The target is a hemerythrin-like domain-containing protein from Hyphomicrobiales.

Target sequence: MANPAERQSQAQYAHREKLQLCDALEKIADALPNVDRLKCLGTANAIVPLLRNIHQYEETIIFPAYEAATGGNANLASTRRLRAEHVEDECFAGEVTEILLAVGHGETVENAEAVGFMLRGFFESMRRHIAFEREHVLPAIGIVDQGVI

Starting minibinder sequence: SKIEQILRLFRQVLDQIEEETKDLDPENPEDRAAISKVDFEFGGKLLQLSRMLKRVLIGEDVEDPEEVMQ

Structure prediction before any mutation:
């Protein structure tokens, strides 16, 4: 089991990494139909491994600590919903990866607006998921997201 | 078209988030918590619409997108 300082560092790192992925996806969405193909391919290949790693960490360390600290008494914030969203995100991540690989290999983007919104729904959902964890989950287990130092 | 319907619903969800949070003060802790819960609730709808949009883009059938708004 990670010590408290290590847990805080790992939780903050996981969120930073996920937000960086969201930023990369947003740049791709904004550039459609003419993306930086090398960056698009790199992003496509990074999605699934990153999410699986981060979600495994959160589900084995963060969520159990939150459940213990709160007795599971969170209205919209129950870890059941958070775990369900992790499953949905990982499933869709594979589908997003396939589309981004096609785009990065130069396949025609027939409806750039639709592909852009598809990406935006994916990364905006993840940003909101992270924001919820930062506002409600991490404080309940003593992790402060201020960066005062 | 189905894509146009989904895009309209996507914009509608974004508008609902704005409407439900416009009078909340993010400097107030209770309001900030409420904003976060609104964001989380509607974030799930954005994801569902994105998955439907992907399915339409690759030629798959989708159920009625309006059901996401339930």
């Amino acid at each position: 089991m990670a010590n408290p300082a290590e847990r805080q560092s790992q939780a903050q790192y996981a969120h930073r990494e996920k937000l960086q992925l969201c930023d990369a996806l947003e740049k791709i969405a904004d550039a459609l139909p003419n993306v930086d193909r090398l960056k698009c391919l790199g992003t496509a290949n990074a999605i699934v491994p990153l999410l699986r790693n981060i979600h495994q960490y959160e589900e084995t360390i963060i969520f159990p600590a939150y459940e213990a600290a709160t007795g599971g008494n969170a209205n919209l914030a129950s870890t059941r919903r958070l775990r369900a969203e992790h499953v949905e995100d990982e499933c869709f991540a594979g589908e997003v990866t396939e589309i981004l690989l096609a785009v990065g290999h130069g396949e025609t983007v027939e409806n750039a607006e639709a592909v852009g919104f598809m990406l935006r729904g994916f990364f905006e959902s993840m940003r909101r998921h992270i924001a919820f964890e930062r506002e409600h989950v991490l404080p309940a287990i003593g992790i402060v997201d201020q960066g005062v130092i | 078209s189905k894509i146009e319907q989904i895009l309209r619903l996507f914009r509608q969800v974004l508008d609902q988030i704005e409407e439900e949070t416009k009078d909340l003060d993010p400097e107030n802790p209770e309001d900030r918590a409420a904003i976060s819960k609104v964001d989380f609730e509607f974030g799930g709808k954005l994801l569902q619409l994105s998955r439907m949009l992907k399915r339409v883009l690759i030629g798959e059938d989708v159920e009625d997108p309006e059901e996401v708004m339930q």

Every structure here, and every gain, loss or neutral result, is computed rather than measured.

Q: What happens with glutamate in place of Leu7, in the binder's first helix, and glycine in place of Lys37, in its second?

A: The design ranks worse. Leu7 rests against target Glu113 and Phe117; glutamate still reaches the ring but brings negative charge close to Glu113. Gly37 gives up most of lysine's contact with target His136. Either mutation could be responsible, and the starting design remains the parent.

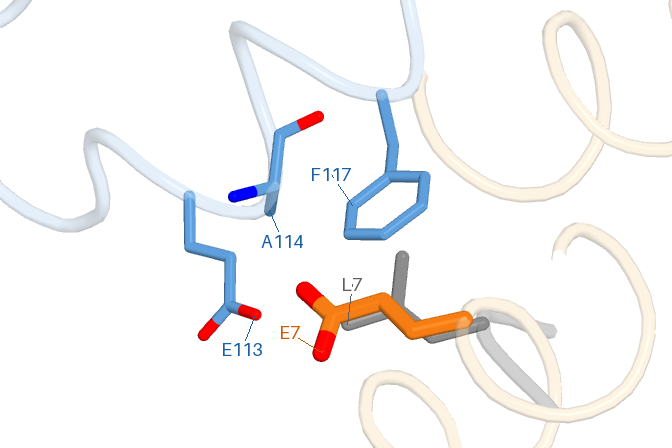
Glutamate (orange) in place of Leu7 (gray), with target Glu113, Ala114 and Phe117 in blue. Here and below, any dashes link polar atoms that lie close in one sampled model; the text goes by what most predictions agree on, which may be fewer bonds.

Q: What about glutamate in place of Lys37 and arginine in place of Lys54, both in the second helix?

A: Predicted binding is improved, and this becomes the parent. Arg54 keeps lysine's contacts with target Phe92, Ile99 and Met118 and its salt bridge to Glu95, while adding a bridge to Glu98. Glu37 only grazes the target, so the extra charge pairing is the likelier cause, though it is not isolated.

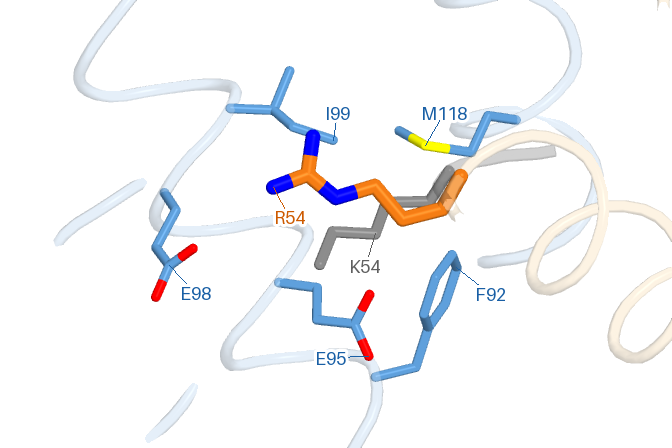
Arginine in place of Lys54, with target Phe92, Glu95, Glu98, Ile99 and Met118.

Q: How does the binder fare with aspartate in place of Glu18 and isoleucine in place of Asp39?

A: It ranks far lower and is dropped. In the parent, first-helix Glu18 has no stable target contact, while second-helix Asp39 forms a salt bridge with target Arg128. Isoleucine cannot offer that polar interaction, a plausible cause, but the mutant cannot be placed reliably on the target.

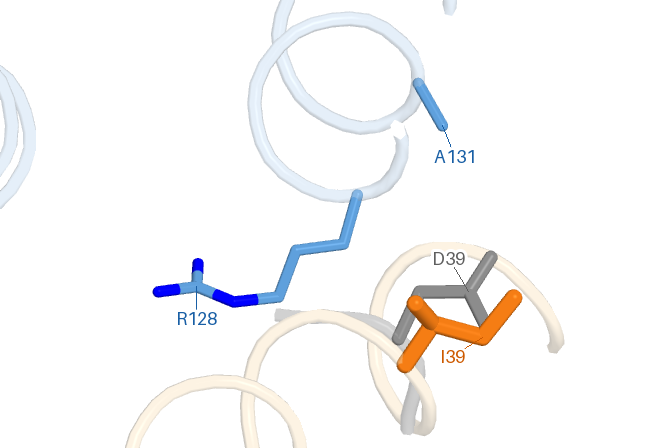
Isoleucine in place of Asp39, with target Arg128 and Ala131.

Q: And with glutamate in place of Asp39 and tryptophan in place of Leu47?

A: The pair is predicted to be severely damaging, and no dependable bound arrangement emerges. Leu47, midway along the second helix, lies against target Phe92 and Phe122, where tryptophan may be too bulky. Glutamate keeps its charge, though its extra length could upset the pairing with target Arg128.

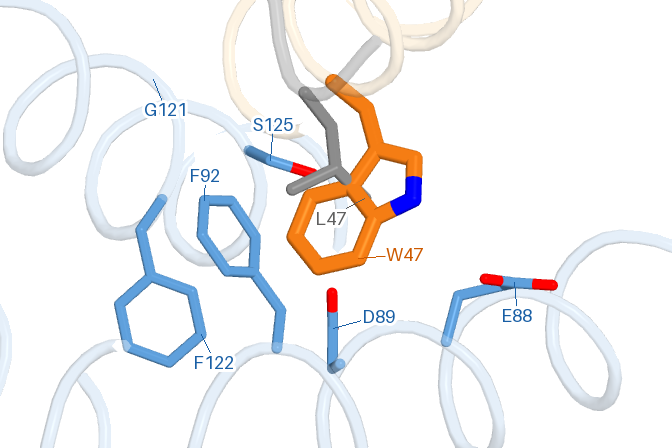
Tryptophan in place of Leu47, with target residues including Phe92, Phe122 and Ser125.

Q: What does proline in place of Arg54 do?

A: It ranks far worse, leaving the binder's position uncertain. Proline cannot reproduce arginine's salt bridges to target Glu95 and Glu98. It also lacks the backbone NH used in helical hydrogen bonding, so it probably distorts the second helix.

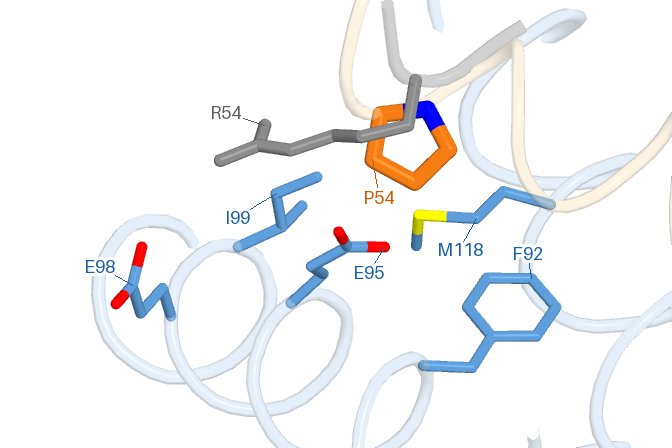
Proline in place of Arg54, with target residues including Glu95 and Glu98.

Q: What follows from histidine in place of both Arg11 and Leu46, one on each helix?

A: The modelled interface deteriorates, so the parent stays. His11 still touches target Phe117 but loses arginine's salt bridge to Glu113. His46 adds a hydrogen bond to target Arg128, which leucine only leans on, yet binder Asp39 loses its bridge to that arginine. The new bond may not repay these losses.

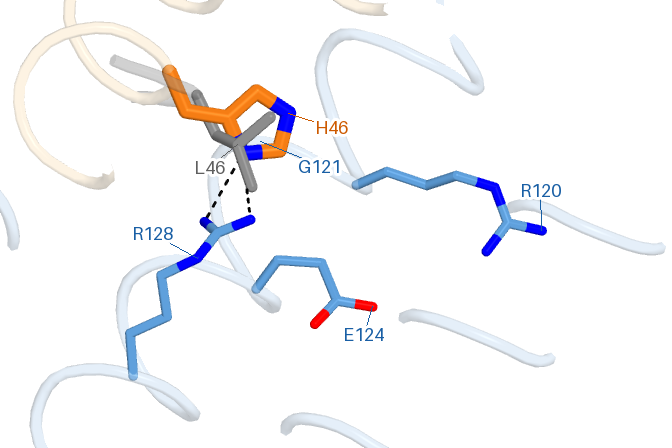
Histidine in place of Leu46, with target residues including Glu124 and Arg128.

Q: How about tyrosine in place of Arg32 and methionine in place of Leu47, both in the second helix?

A: Predicted binding is sharply reduced. Tyr32 stays against target Glu135 without arginine's salt bridge, and Met47 keeps target Phe92 but loses Phe122. Between them, binder Asp39 and Gly43 lose their polar links to target Arg128 and Ser125, suggesting that the helix sits less well.

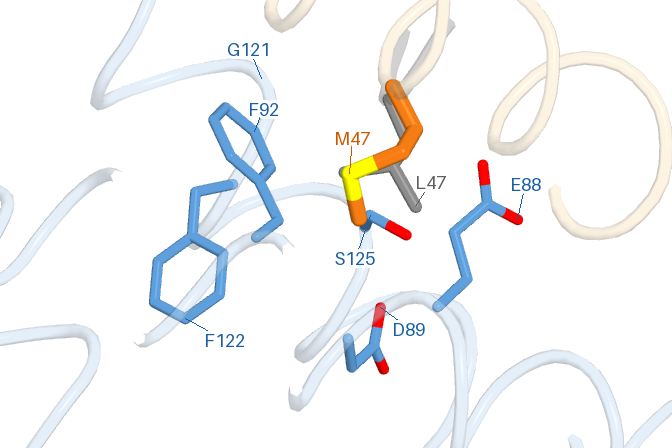
Methionine in place of Leu47, with target residues including Phe92 and Phe122.

Q: This step puts leucine in place of Phe40 and glutamate in place of Arg54. How does it rank?

A: Lower than the parent. Leu40 retains target Arg81 and Phe132 but misses Leu82 and Glu85, which the larger ring reaches. Glu54 trades arginine's salt bridges for a like charge beside target Glu95. Repulsion is a reasonable suspect, although both mutations may contribute.

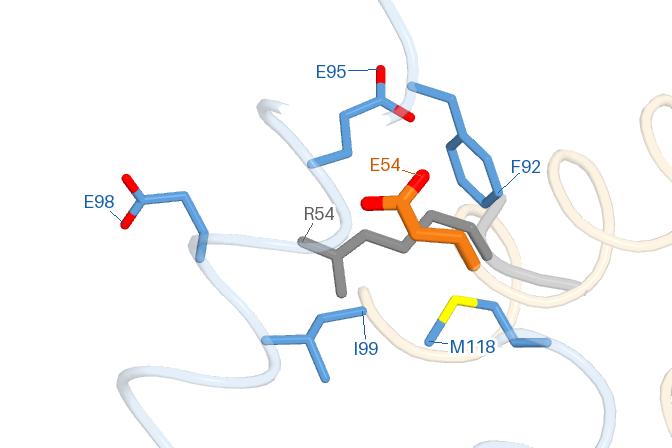
Glutamate in place of Arg54, with target residues including Glu95, Glu98 and Met118.

Q: What is the effect of glycine in place of Ser50, in the second helix?

A: The design ranks far better and becomes the parent. Serine touches target Phe92 and hydrogen-bonds to the backbone of Met118 and Gly121, whereas glycine hardly contacts them. Elsewhere, binder Ile3 now meets target Ala114. The contacts do not readily explain so large a gain; perhaps removing the side chain lets the helices settle together more comfortably.

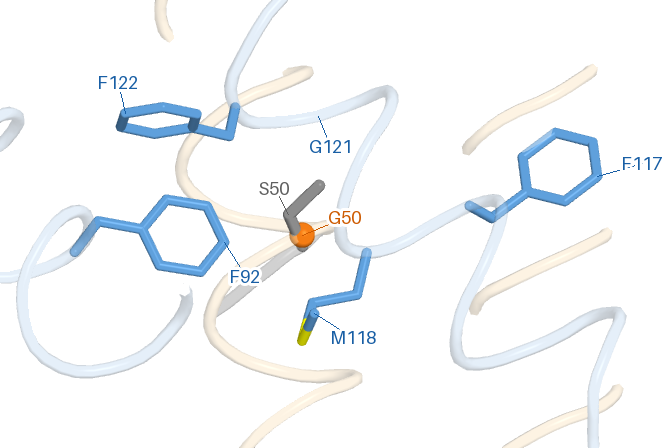
Glycine in place of Ser50, with target residues including Phe92, Met118 and Gly121.

Q: What comes of isoleucine in place of Leu7 and alanine in place of Gly43?

A: The combination is predicted to be advantageous, and both mutations are carried forward. Ile7 meets target Glu113 and Phe117 just as leucine does. Ala43 keeps the backbone hydrogen bond to target Ser125 and now also nestles against it. That contact and alanine's preference for helices could explain the gain, but neither mutation is tested alone.

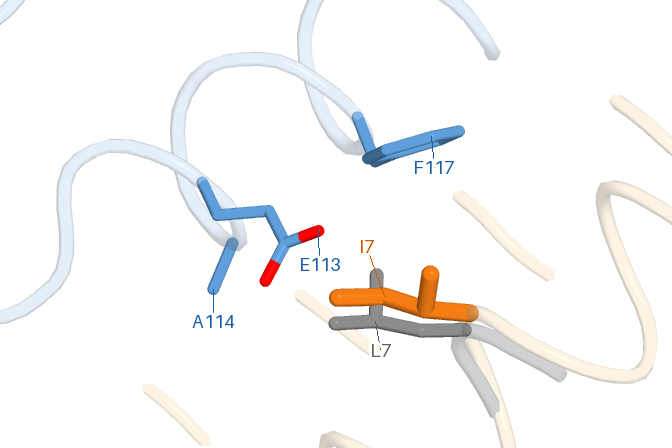
Isoleucine in place of Leu7, with target Glu113, Ala114 and Phe117.

Q: How does tyrosine in place of Arg54 compare?

A: Predicted binding is essentially unchanged, and the parent keeps arginine. Tyrosine forfeits the salt bridges but lies against target Glu95, Glu98, Ile99 and Met118 and hydrogen-bonds to Glu98. A large side chain with a polar tip can apparently stand in for positive charge.

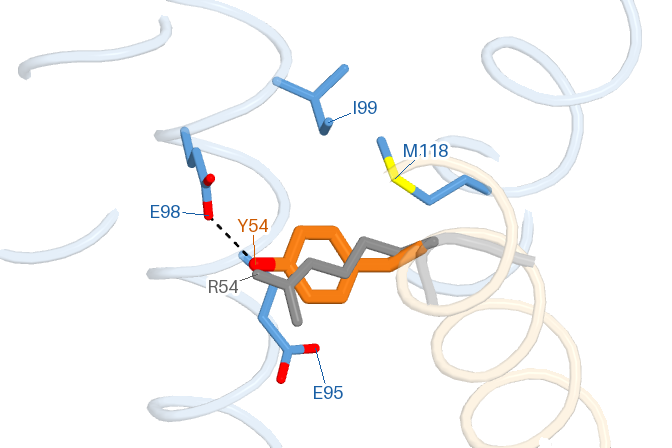
Tyrosine in place of Arg54, with target Glu95, Glu98, Ile99 and Met118.

Q: What happens with leucine in place of Asp39 and serine in place of Gly50?

A: The modelled interface deteriorates badly. Leu39 touches target Arg128 but cannot form aspartate's salt bridge. Ser50 restores its hydrogen bonds to the backbone of target Met118 and Gly121, but undoes a mutation that was strongly favorable alone. That reversal probably contributes, leaving leucine's share unclear.

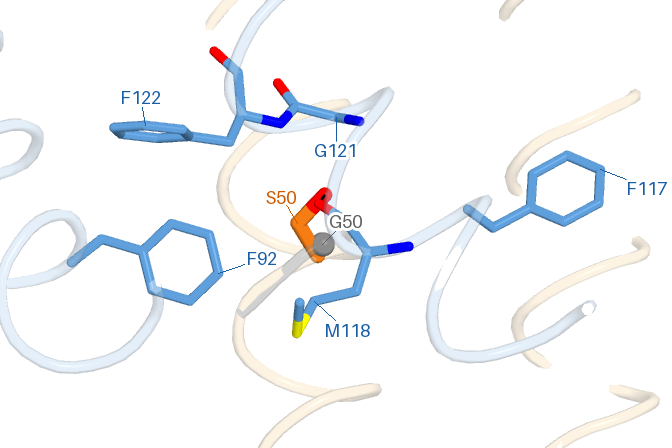
Serine in place of Gly50, with target residues including Phe92, Met118 and Gly121.

Q: What about aspartate in place of Glu41, in the second helix?

A: It ranks about the same and is not kept. Glu41 only brushes target Arg81, and the shorter aspartate makes no lasting contact, so there seems to be little to lose.

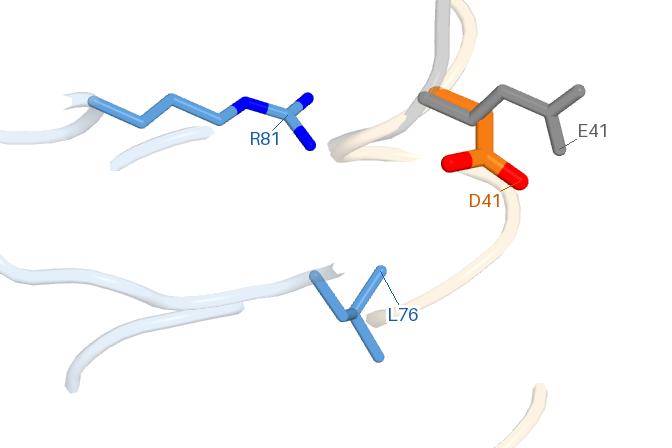
Aspartate in place of Glu41, with target Leu76 and Arg81.

Q: How do arginine in place of Leu46 and proline in place of Leu47 fare together?

A: They rank worse. Leu46 lies along target Glu124 and Arg128, while arginine loses that packing and sets a positive charge near Arg128. Pro47 keeps target Phe92 and Ser125 but no longer reaches Glu88 or Asp89. Repulsion and helix strain may both play a part.

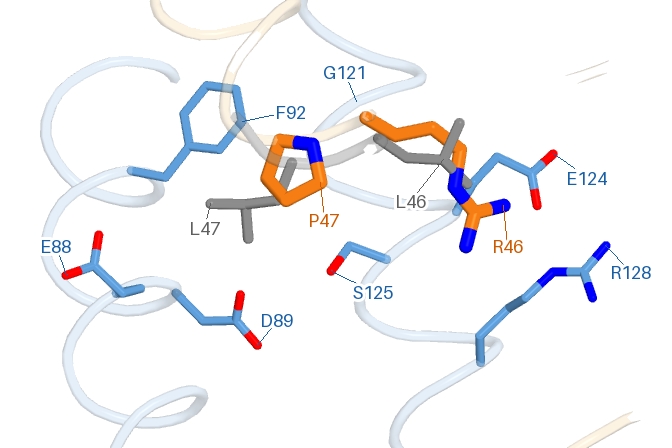
Arginine in place of Leu46 and proline in place of Leu47, with target residues including Phe92, Glu124 and Arg128.

Q: This step combines asparagine in place of Phe40 with tyrosine in place of Arg54. What results?

A: The pair is predicted to be tolerated, without displacing the parent. Asn40 gives up much of the ring's packing, including target Leu82, Glu85 and His129, but keeps Phe132 and hydrogen-bonds to Arg81. Tyr54 repeats its earlier contacts. Since tyrosine alone is neutral, the ring at binder position 40 appears replaceable.

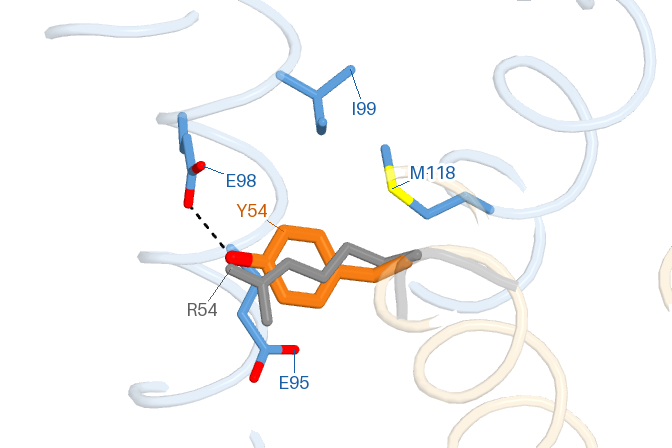
Tyrosine in place of Arg54, shown with target Glu95, Glu98, Ile99 and Met118.

Q: What does phenylalanine in place of Leu14 do in the first helix?

A: The ranking hardly moves, and leucine stays. Leu14 only skims target Arg128, whereas phenylalanine rests on Glu124. Binder Ile3 and Phe10 meanwhile lose touch with target Ala114 and Arg120, respectively, so gains and losses may cancel.

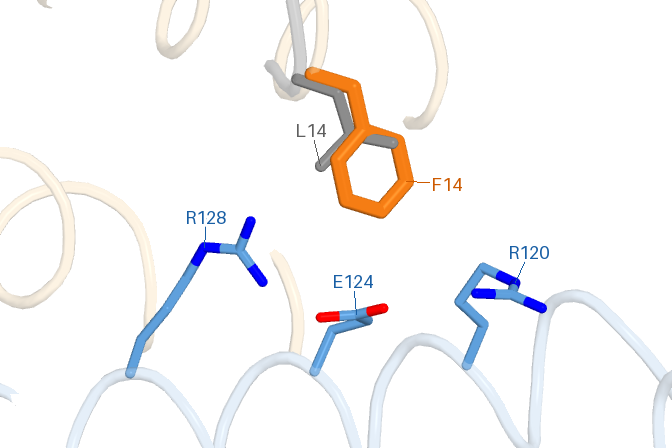
Phenylalanine in place of Leu14, with target Arg120, Glu124 and Arg128.

Q: How does asparagine in place of Asp39 compare?

A: Predicted binding holds about level, and the parent is retained. Asparagine remains against target Arg128, with a hydrogen bond replacing the salt bridge. This suggests that a short polar partner is enough, even without charge.

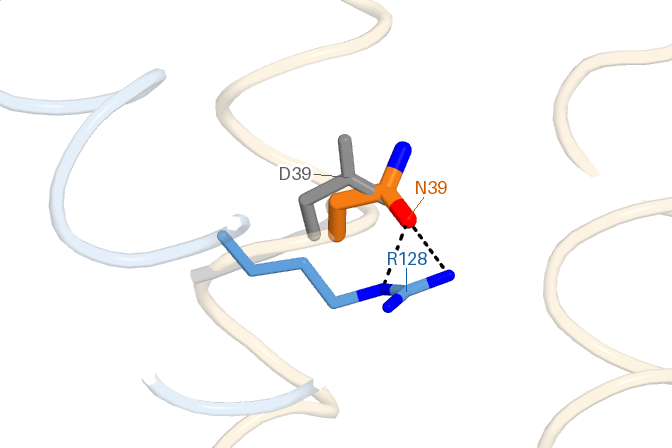
Asparagine in place of Asp39, with target Arg128.

The best design overall carries isoleucine in place of Leu7, glutamate in place of Lys37, alanine in place of Gly43, glycine in place of Ser50 and arginine in place of Lys54. It ranks far higher than the start, and its interface is predicted with confidence.

Final sequence: SKIEQIIRLFRQVLDQIEEETKDLDPENPEDRAAISEVDFEFAGKLLQLGRMLRRVLIGEDVEDPEEVMQ

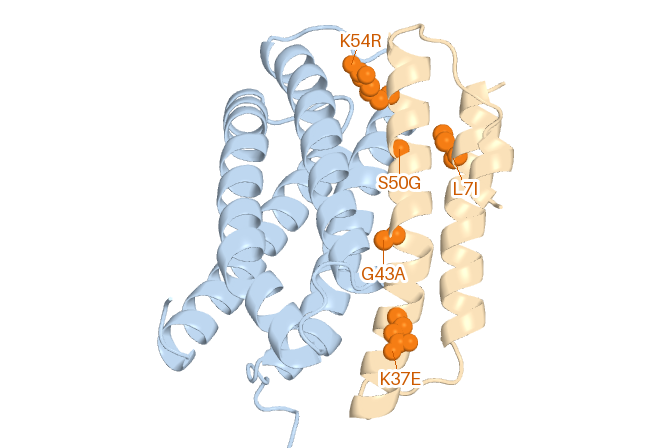
The final complex, with the target pale blue, the binder pale orange and side chains that differ from the start as orange spheres.

What does this target want from a binder? Most clearly, the predictions favor glycine over serine at binder position 50, opposite target Met118 and Gly121, even at the cost of hydrogen bonds. At binder position 54 they favor arginine or tyrosine, which cover target Ile99 and Met118 while offering a polar group to Glu98. At binder position 39, aspartate or asparagine suits target Arg128.

Hydrophobic contacts carry much of the remaining modelled interface: binder Ile7, Phe10 and Leu53 gather around target Phe117, Leu47 meets target Phe92, and the small Ala43 fits against target Ser125. Binder Phe40 packs broadly, though asparagine is tolerated there alongside Tyr54. Binder Arg11 and Arg32 add salt bridges to target Glu113 and Glu135.

The predictions argue against proline in the second helix. Less certainly, since the evidence comes from paired mutations, they also disfavor replacing Leu47, Arg11 or Arg32, putting a hydrophobic side chain at binder position 39, and setting like charges beside target Glu95, Glu113 or Arg128.